Changing a nanobody's interface with NrdH-redoxin

The target, NrdH-redoxin: MSGESGTLVVYTTTHCSDCRLAKAVLAETGTPYRHVNLDESPEAAATVMALNGGYRSVPTLVFPDGRVLVEPSRRELLEALKTMQRGA

The starting binder, a nanobody: QVKLQESGGGLVQPGGSLRLSCASSVPVSSINNIGWYRQAPGKQRELVAGIDDRVIIIYADSVKGRFTISRDDAKNTVFLQMNSLTTEDTAVYYCNAEAREGPYYANYWGQGTQVTVSS

Predicted complex (target, then binder):
């Protein structure tokens, strides 16, 4: 492999059911990801707010190509994952 | 490295019950999320039930009211109680756990346990 390119990052908070569902979609599709909990990292919280126009919204998913999904539905996330695999 | 061992699968008649266990090599209290997934022949793996701590429990619509996920910190084990089984529940059931690895969380899978619901 020419090295591991960027990995999808999922930003969450503690006790977030929508976050659990998003991670379940990633697990169901076999998509590798890193999980960062905003309650444990002020730096990550600031990152998410910068990505979301000042809002501390979760789940927020940052794709290796730079695309950002905020609070996606299951369908939206599945579509984005297919597009990521196709390089679109 | 977290190691997960599923057990409790087997052959059961429709309407029957099974209890699956997922034993963890580390304290389950140190695991962020544990879930059960299943994969039937020719189908995608799907979430069955998940528990992040004792606050958030999620079930697939197809198993609500019939399956119960629980954890036992003293036994380092997560359970899936499966009641009122139907042939649609036939699948390999996998345990998945999310645990801290340095600055982030990583996912670990068990090898799976077969559940077969047949007359």
């Amino acid at each position: 492999m020419s090295g591991e390119s960027g990995t999808l990052v999922v930003y969450t908070t503690t006790h977030c059911s929508d976050c659990r569902l998003a991670k379940a979609v990633l697990a169901e599709t076999g998509t590798p990801y890193r999980h960062v909990n905003l309650d444990e990292s002020p730096e990550a919280a600031a990152t998410v707010m910068a990505l979301n126009g000042g809002y501390r919204s979760v789940p927020t998913l940052v794709f290796p190509d730079g695309r950002v999904l905020v609070e996606p539905s299951r369908r939206e996330l599945l579509e984005a994952l297919k597009t990521m695999q196709r390089g679109a | 490295q977290v190691k997960l061992q599923e057990s409790g699968g087997g052959l059961v008649q429709p309407g029957g019950s099974l209890r699956l266990s997922c034993a963890s090599s580390v304290p389950v209290s140190s695991i962020n999320n544990i879930g059960w997934y299943r994969q039937a022949p020719g189908k995608q793996r799907e979430l069955v039930a998940g528990i992040d701590d004792r606050v958030i429990i999620i079930y697939a619509d197809s198993v609500k009211g019939r399956f119960t996920i629980s954890r036992d910190d003293a036994k380092n084990t997560v359970f899936l109680q499966m009641n009122s089984l139907t042939t649609e529940d036939t699948a390999v059931y996998y345990c998945n756990a999310e645990a801290r690895e340095g600055p982030y969380y990583a996912n670990y899978w068990g090898q799976g346990t077969q559940v077969t619901v047949s007359s």

Numbering is sequential along each chain. The target site spans a loop around H15, a helical face bearing R20, K23, A24, A27 and E28, and a stretch from Y33 through the strand residues R34, H35 and V36 to E40. All structures and binding outcomes here come from computer prediction, with nothing measured in a lab. Each step alters the best design so far, called the incumbent, and every change is to the binder.

Y104 in the binder's CDR3 loop rests against target R34. Would Y104→W tighten or loosen the predicted grip? Neither, likely, so the incumbent stays. Tryptophan also rests on R34, suggesting that either ring can cover this arginine. Elsewhere, binder D53 loses its hydrogen bond to target H15.

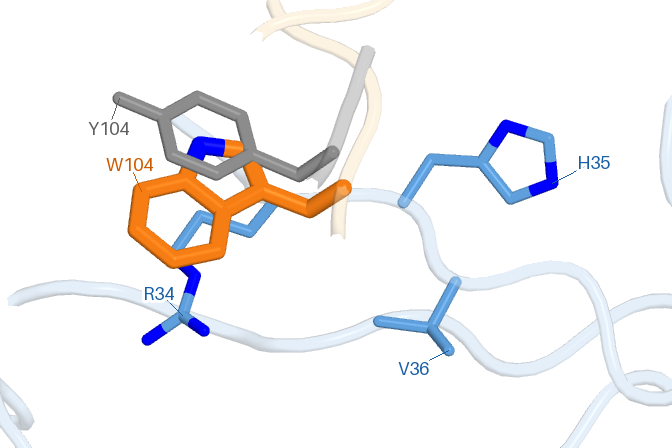
Y104→W beside target R34, H35 and V36, with the old side chain gray, the new one orange and target residues blue. These views use one predicted model apiece and draw its polar contacts as dashes; the text goes by what most predictions agree on, which may be fewer bonds.

In CDR2, D52 has no steady partner, while D53 hydrogen-bonds to target H15. How do D52→T and D53→P together rate for predicted binding? Very harmful, most likely. No reliable binding arrangement emerges. Proline removes the hydrogen-bonding side chain and may distort the loop, though either change could be responsible.

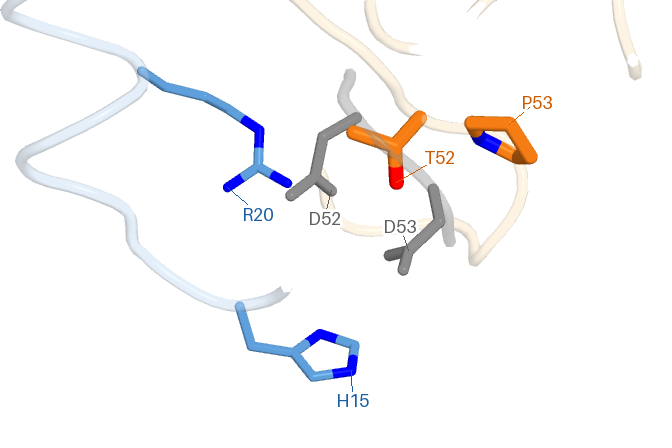
D52→T and D53→P near target H15 and R20.

In CDR3, E98 forms a salt bridge with target K23 and a hydrogen bond with H35. Binder Y105 pairs backbones with H35, hydrogen-bonds to target E40 and lies against both. Does the variant with E98→I and Y105→F retain less predicted affinity than the incumbent? Yes, far less. It cannot be placed with confidence. Losing both the carboxylate and the hydroxyl plausibly leaves this polar patch without partners.

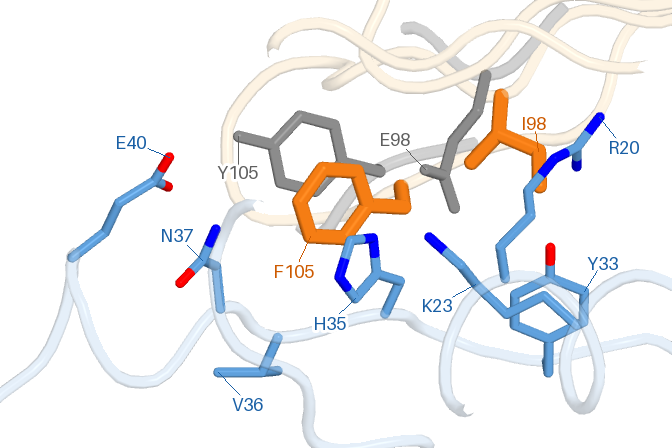
E98→I and Y105→F overlaid on the earlier pose, near target K23, H35 and E40.

Binder D53 and Y105 hydrogen-bond to target H15 and E40, respectively. Does combining D53→S with Y105→F enhance predicted affinity? No, it is diminished. The pose is again uncertain. Both variants lacking the Y105 hydroxyl fare worse, which hints that it matters, although each carries a second change.

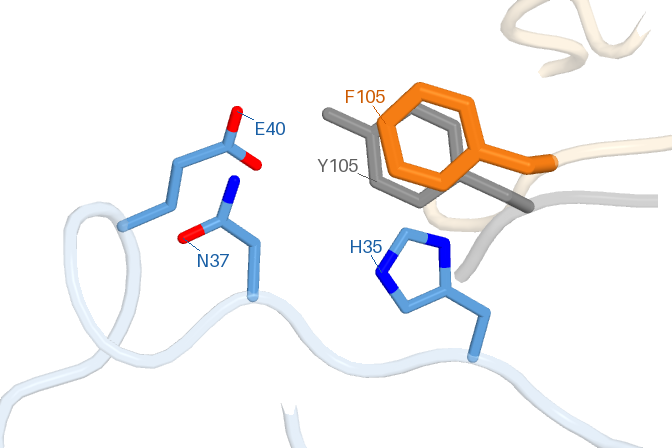
Y105→F beside target H35, N37 and E40.

N33 in CDR1 leans on target R20, and N107 in CDR3 touches and hydrogen-bonds to target Y33. Would N33→D with N107→L tighten or loosen the modelled grip? Tighten it, and both changes enter the incumbent. Binder D33 forms a salt bridge with target K23, while L107 lies against the tyrosine without a hydrogen bond. The gain may come from the charge pair, the nonpolar contact or both.

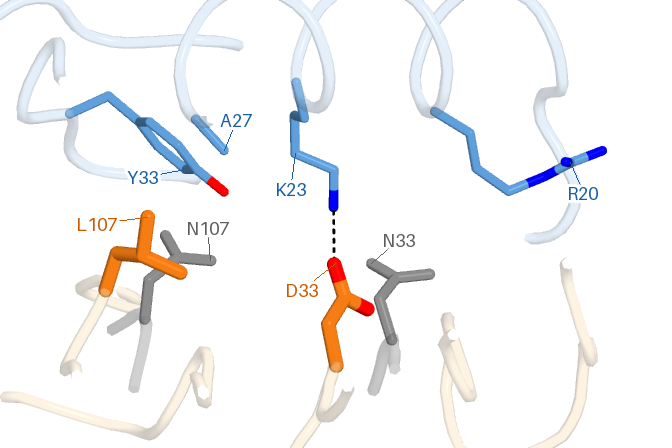
N33→D and N107→L among target R20, K23, A27 and Y33.

Binder D52 now sits against target R20. How does D52→A rate for predicted binding? Beneficial, most likely, and it is carried forward. Alanine only grazes R20, and binder I58 eases away from that arginine, but binder D53 gains a salt bridge to it. Removing one of two adjacent acids may free the other to pair with the positive charge.

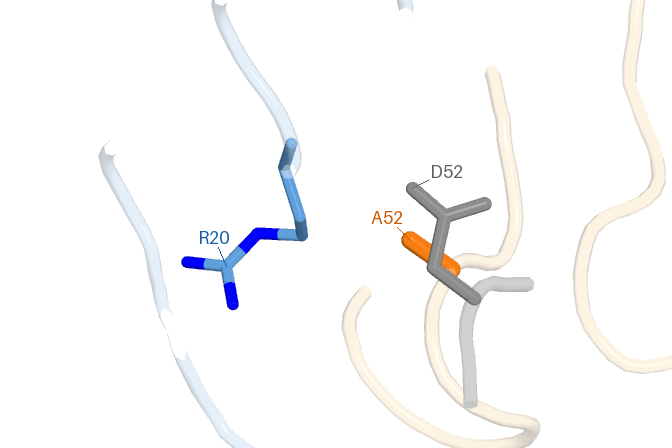
D52→A beside target R20.

N32 in CDR1 just brushes target K23 and H35. Does the N32→T variant retain less predicted affinity than the incumbent? Yes, far less. Threonine makes no steady contact, while binder Y104 picks up target V36. These contacts do not explain so large a loss. Perhaps a side chain branching next to the backbone disturbs the loop.

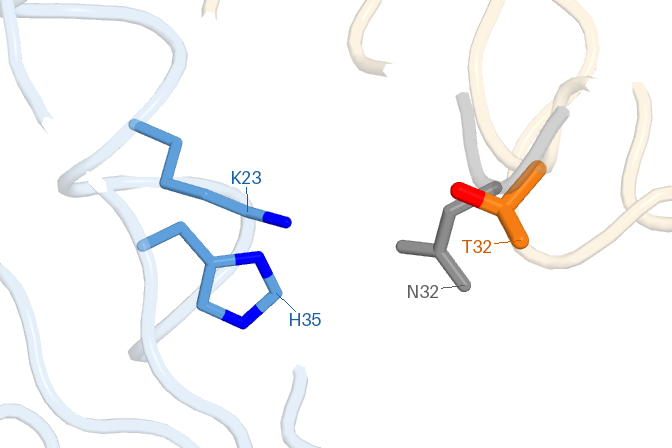
N32→T near target K23 and H35.

I58 in CDR2 now only skims target R20. Does I58→A enhance predicted affinity? No, it is comparable, and the change is not kept. Alanine has no steady contact, so the light touch seems dispensable.

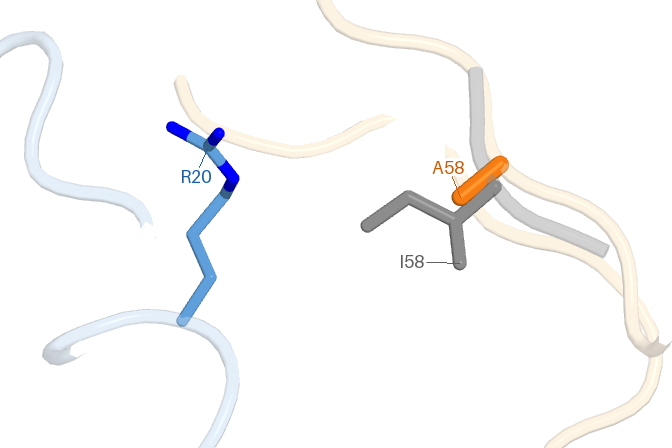
I58→A near target R20.

Binder I56, in the same loop, also grazes target R20. Would I56→S tighten or loosen the predicted grip? Neither, likely, so the incumbent stands. Serine brushes target H15 and R20, while binder D53 settles against H15 and binder I58 against R20. Hydrophobic bulk appears unnecessary at position 56.

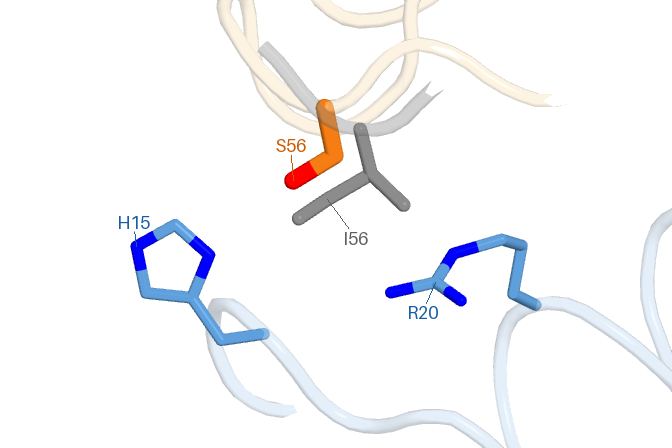
I56→S near target H15 and R20.

Binder I58 skims target R20, and binder Y104 now hydrogen-bonds to target R34 as well as resting on it. How do I58→A and Y104→W together rate for predicted binding? Neutral, most likely, and the incumbent is unchanged. Alanine loses touch, and tryptophan keeps the packing without the hydrogen bond, suggesting that a ring is enough.

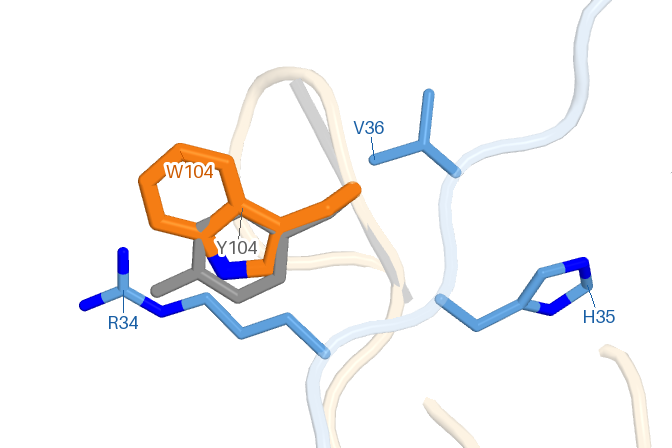
Y104→W beside target R34, H35 and V36.

V28 and I31 in CDR1 have no steady contacts, binder I56 grazes target R20, and binder Y104 engages target R34. Does the variant with V28→I, I31→L, I56→P and Y104→F retain less predicted affinity? Yes, much less. No dependable complex is modelled. Proline may strain CDR2, or the CDR1 changes may upset internal packing, but the causes cannot be separated.

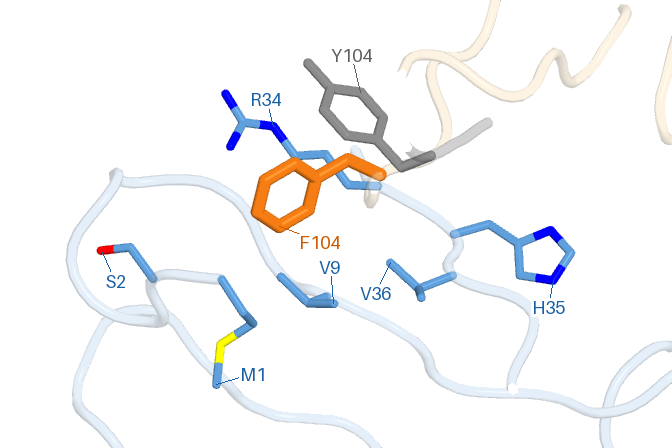
Y104→F overlaid on the earlier pose, near target R34, H35 and V36.

I34 in CDR1 currently has no steady contact, binder I56 and I58 skim target R20, and binder Y104 engages target R34. Do I34→V, I56→T, I58→A and Y104→W together enhance predicted affinity? Yes, it is enhanced, and all four join the incumbent. V34 and A58 make no steady contact, T56 brushes target H15 and R20, and W104 rests on R34. Binder D53 trades its R20 salt bridge for packing against target T14. Since the changes at 58 and 104 are neutral as a pair, those at 34 or 56 may help reseat the loops, but no single change can be credited.

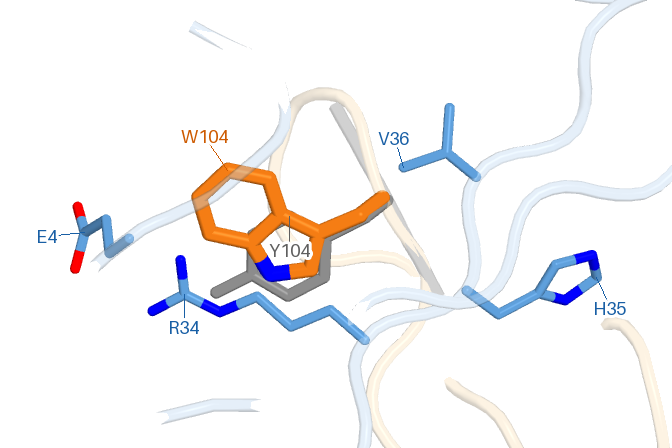
Y104→W with target E4, R34, H35 and V36.

Binder N32 brushes target K23 and H35, and binder D53 holds target T14 and the H15 backbone. In CDR3, R100 forms a salt bridge with target E40, and A106 grazes target Y33. How do N32→S, D53→Q, R100→E and A106→Y rate for predicted binding? Very harmful, most likely. The variant finds no convincing pose. An acid facing E40 should be repelled, though the other changes may contribute.

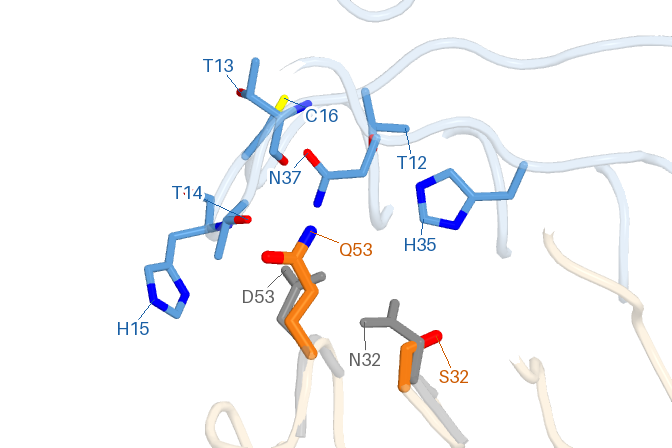
D53→Q and N32→S overlaid on the earlier pose, near target T14, H15 and H35.

V55 in CDR2 lightly touches target H15. Does the V55→T variant retain less predicted affinity? No, about the same, and valine stays. The similarly shaped threonine touches just as lightly, so its hydroxyl apparently adds little.

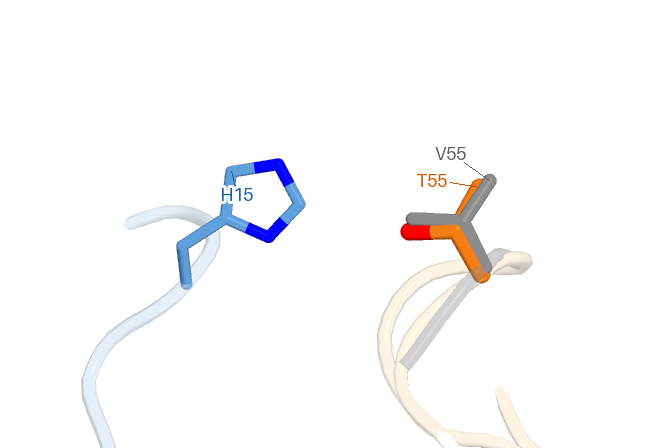
V55→T beside target H15.

Binder D33 pairs with target K23, V55 grazes target H15, W104 covers target R34, and L107 lies against target A27 and Y33. Would D33→V, V55→Y, W104→L and L107→V tighten or loosen the predicted grip? Loosen it greatly. The placement becomes unreliable. Losing a charge pair, shrinking two packing side chains and adding bulk near H15 could each play a part.

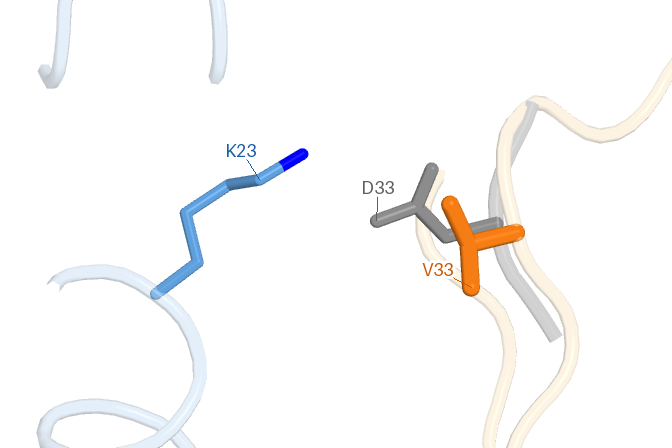
D33→V overlaid on the earlier pose, beside target K23.

Binder V55 and T56 both brush target H15, and T56 also skims target R20. Does V55→T with T56→S enhance predicted affinity? No, it is comparable, and neither is kept. The same faint contacts persist, as might be expected at a tolerant rim.

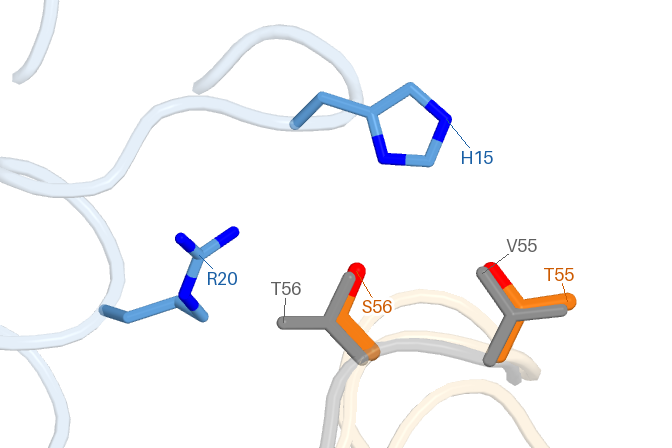
V55→T and T56→S near target H15 and R20.

Binder V55 grazes target H15, while its CDR2 neighbor I57 has no steady partner. How does V55→T with I57→T rate for predicted binding? Neutral, most likely, leaving the incumbent in place. Contacts at both positions are unchanged, so the added polarity seems neither used nor penalized.

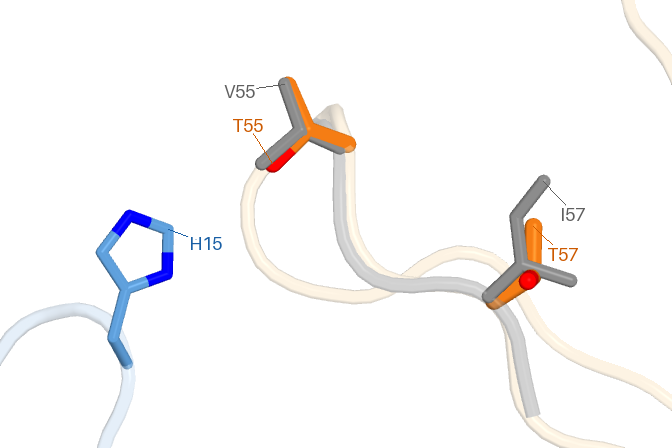
V55→T and I57→T near target H15.

The best design overall carries N33→D, I34→V, D52→A, I56→T, I58→A, Y104→W and N107→L, and is predicted to bind far better than the start.

Its sequence: QVKLQESGGGLVQPGGSLRLSCASSVPVSSINDVGWYRQAPGKQRELVAGIADRVTIAYADSVKGRFTISRDDAKNTVFLQMNSLTTEDTAVYYCNAEAREGPWYALYWGQGTQVTVSS

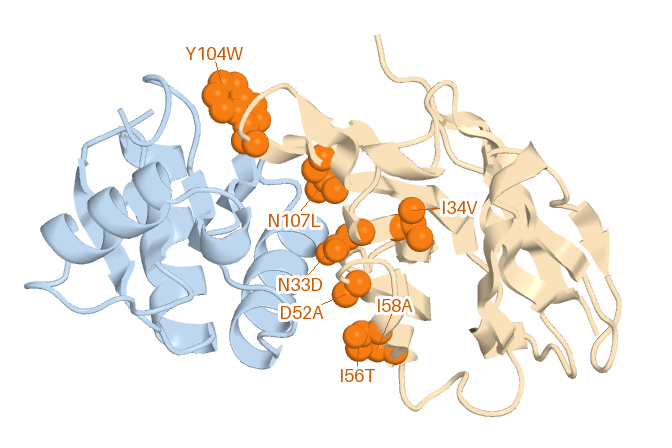
The final complex, with the target pale blue, the binder pale orange and side chains that differ from the start as orange spheres.

Against this target, the predictions favor matched charges flanked by packing. Acids at binder positions 33 and 98 pair with target K23, and binder R100 pairs with target E40. Binder Y105 offers its hydroxyl to E40 and its backbone to target H35. Tyrosine or tryptophan at 104 covers target R34, and leucine at 107 meets target A27 and Y33. The binder's framework residues Y37, L47 and W109, never varied here, hold the patch at target A27 and E28.

In CDR2, the predictions favor a small alanine at 52 against target R20 and aspartate at 53 beside target T14 and H15, while positions 55 to 58 accept certain smaller or more polar side chains. They argue against threonine in place of binder N32. Less certainly, because the evidence comes from combined changes, they also discourage proline in CDR2, charge reversal at 100, and stripping the polar groups from positions 33, 53, 98 and 105.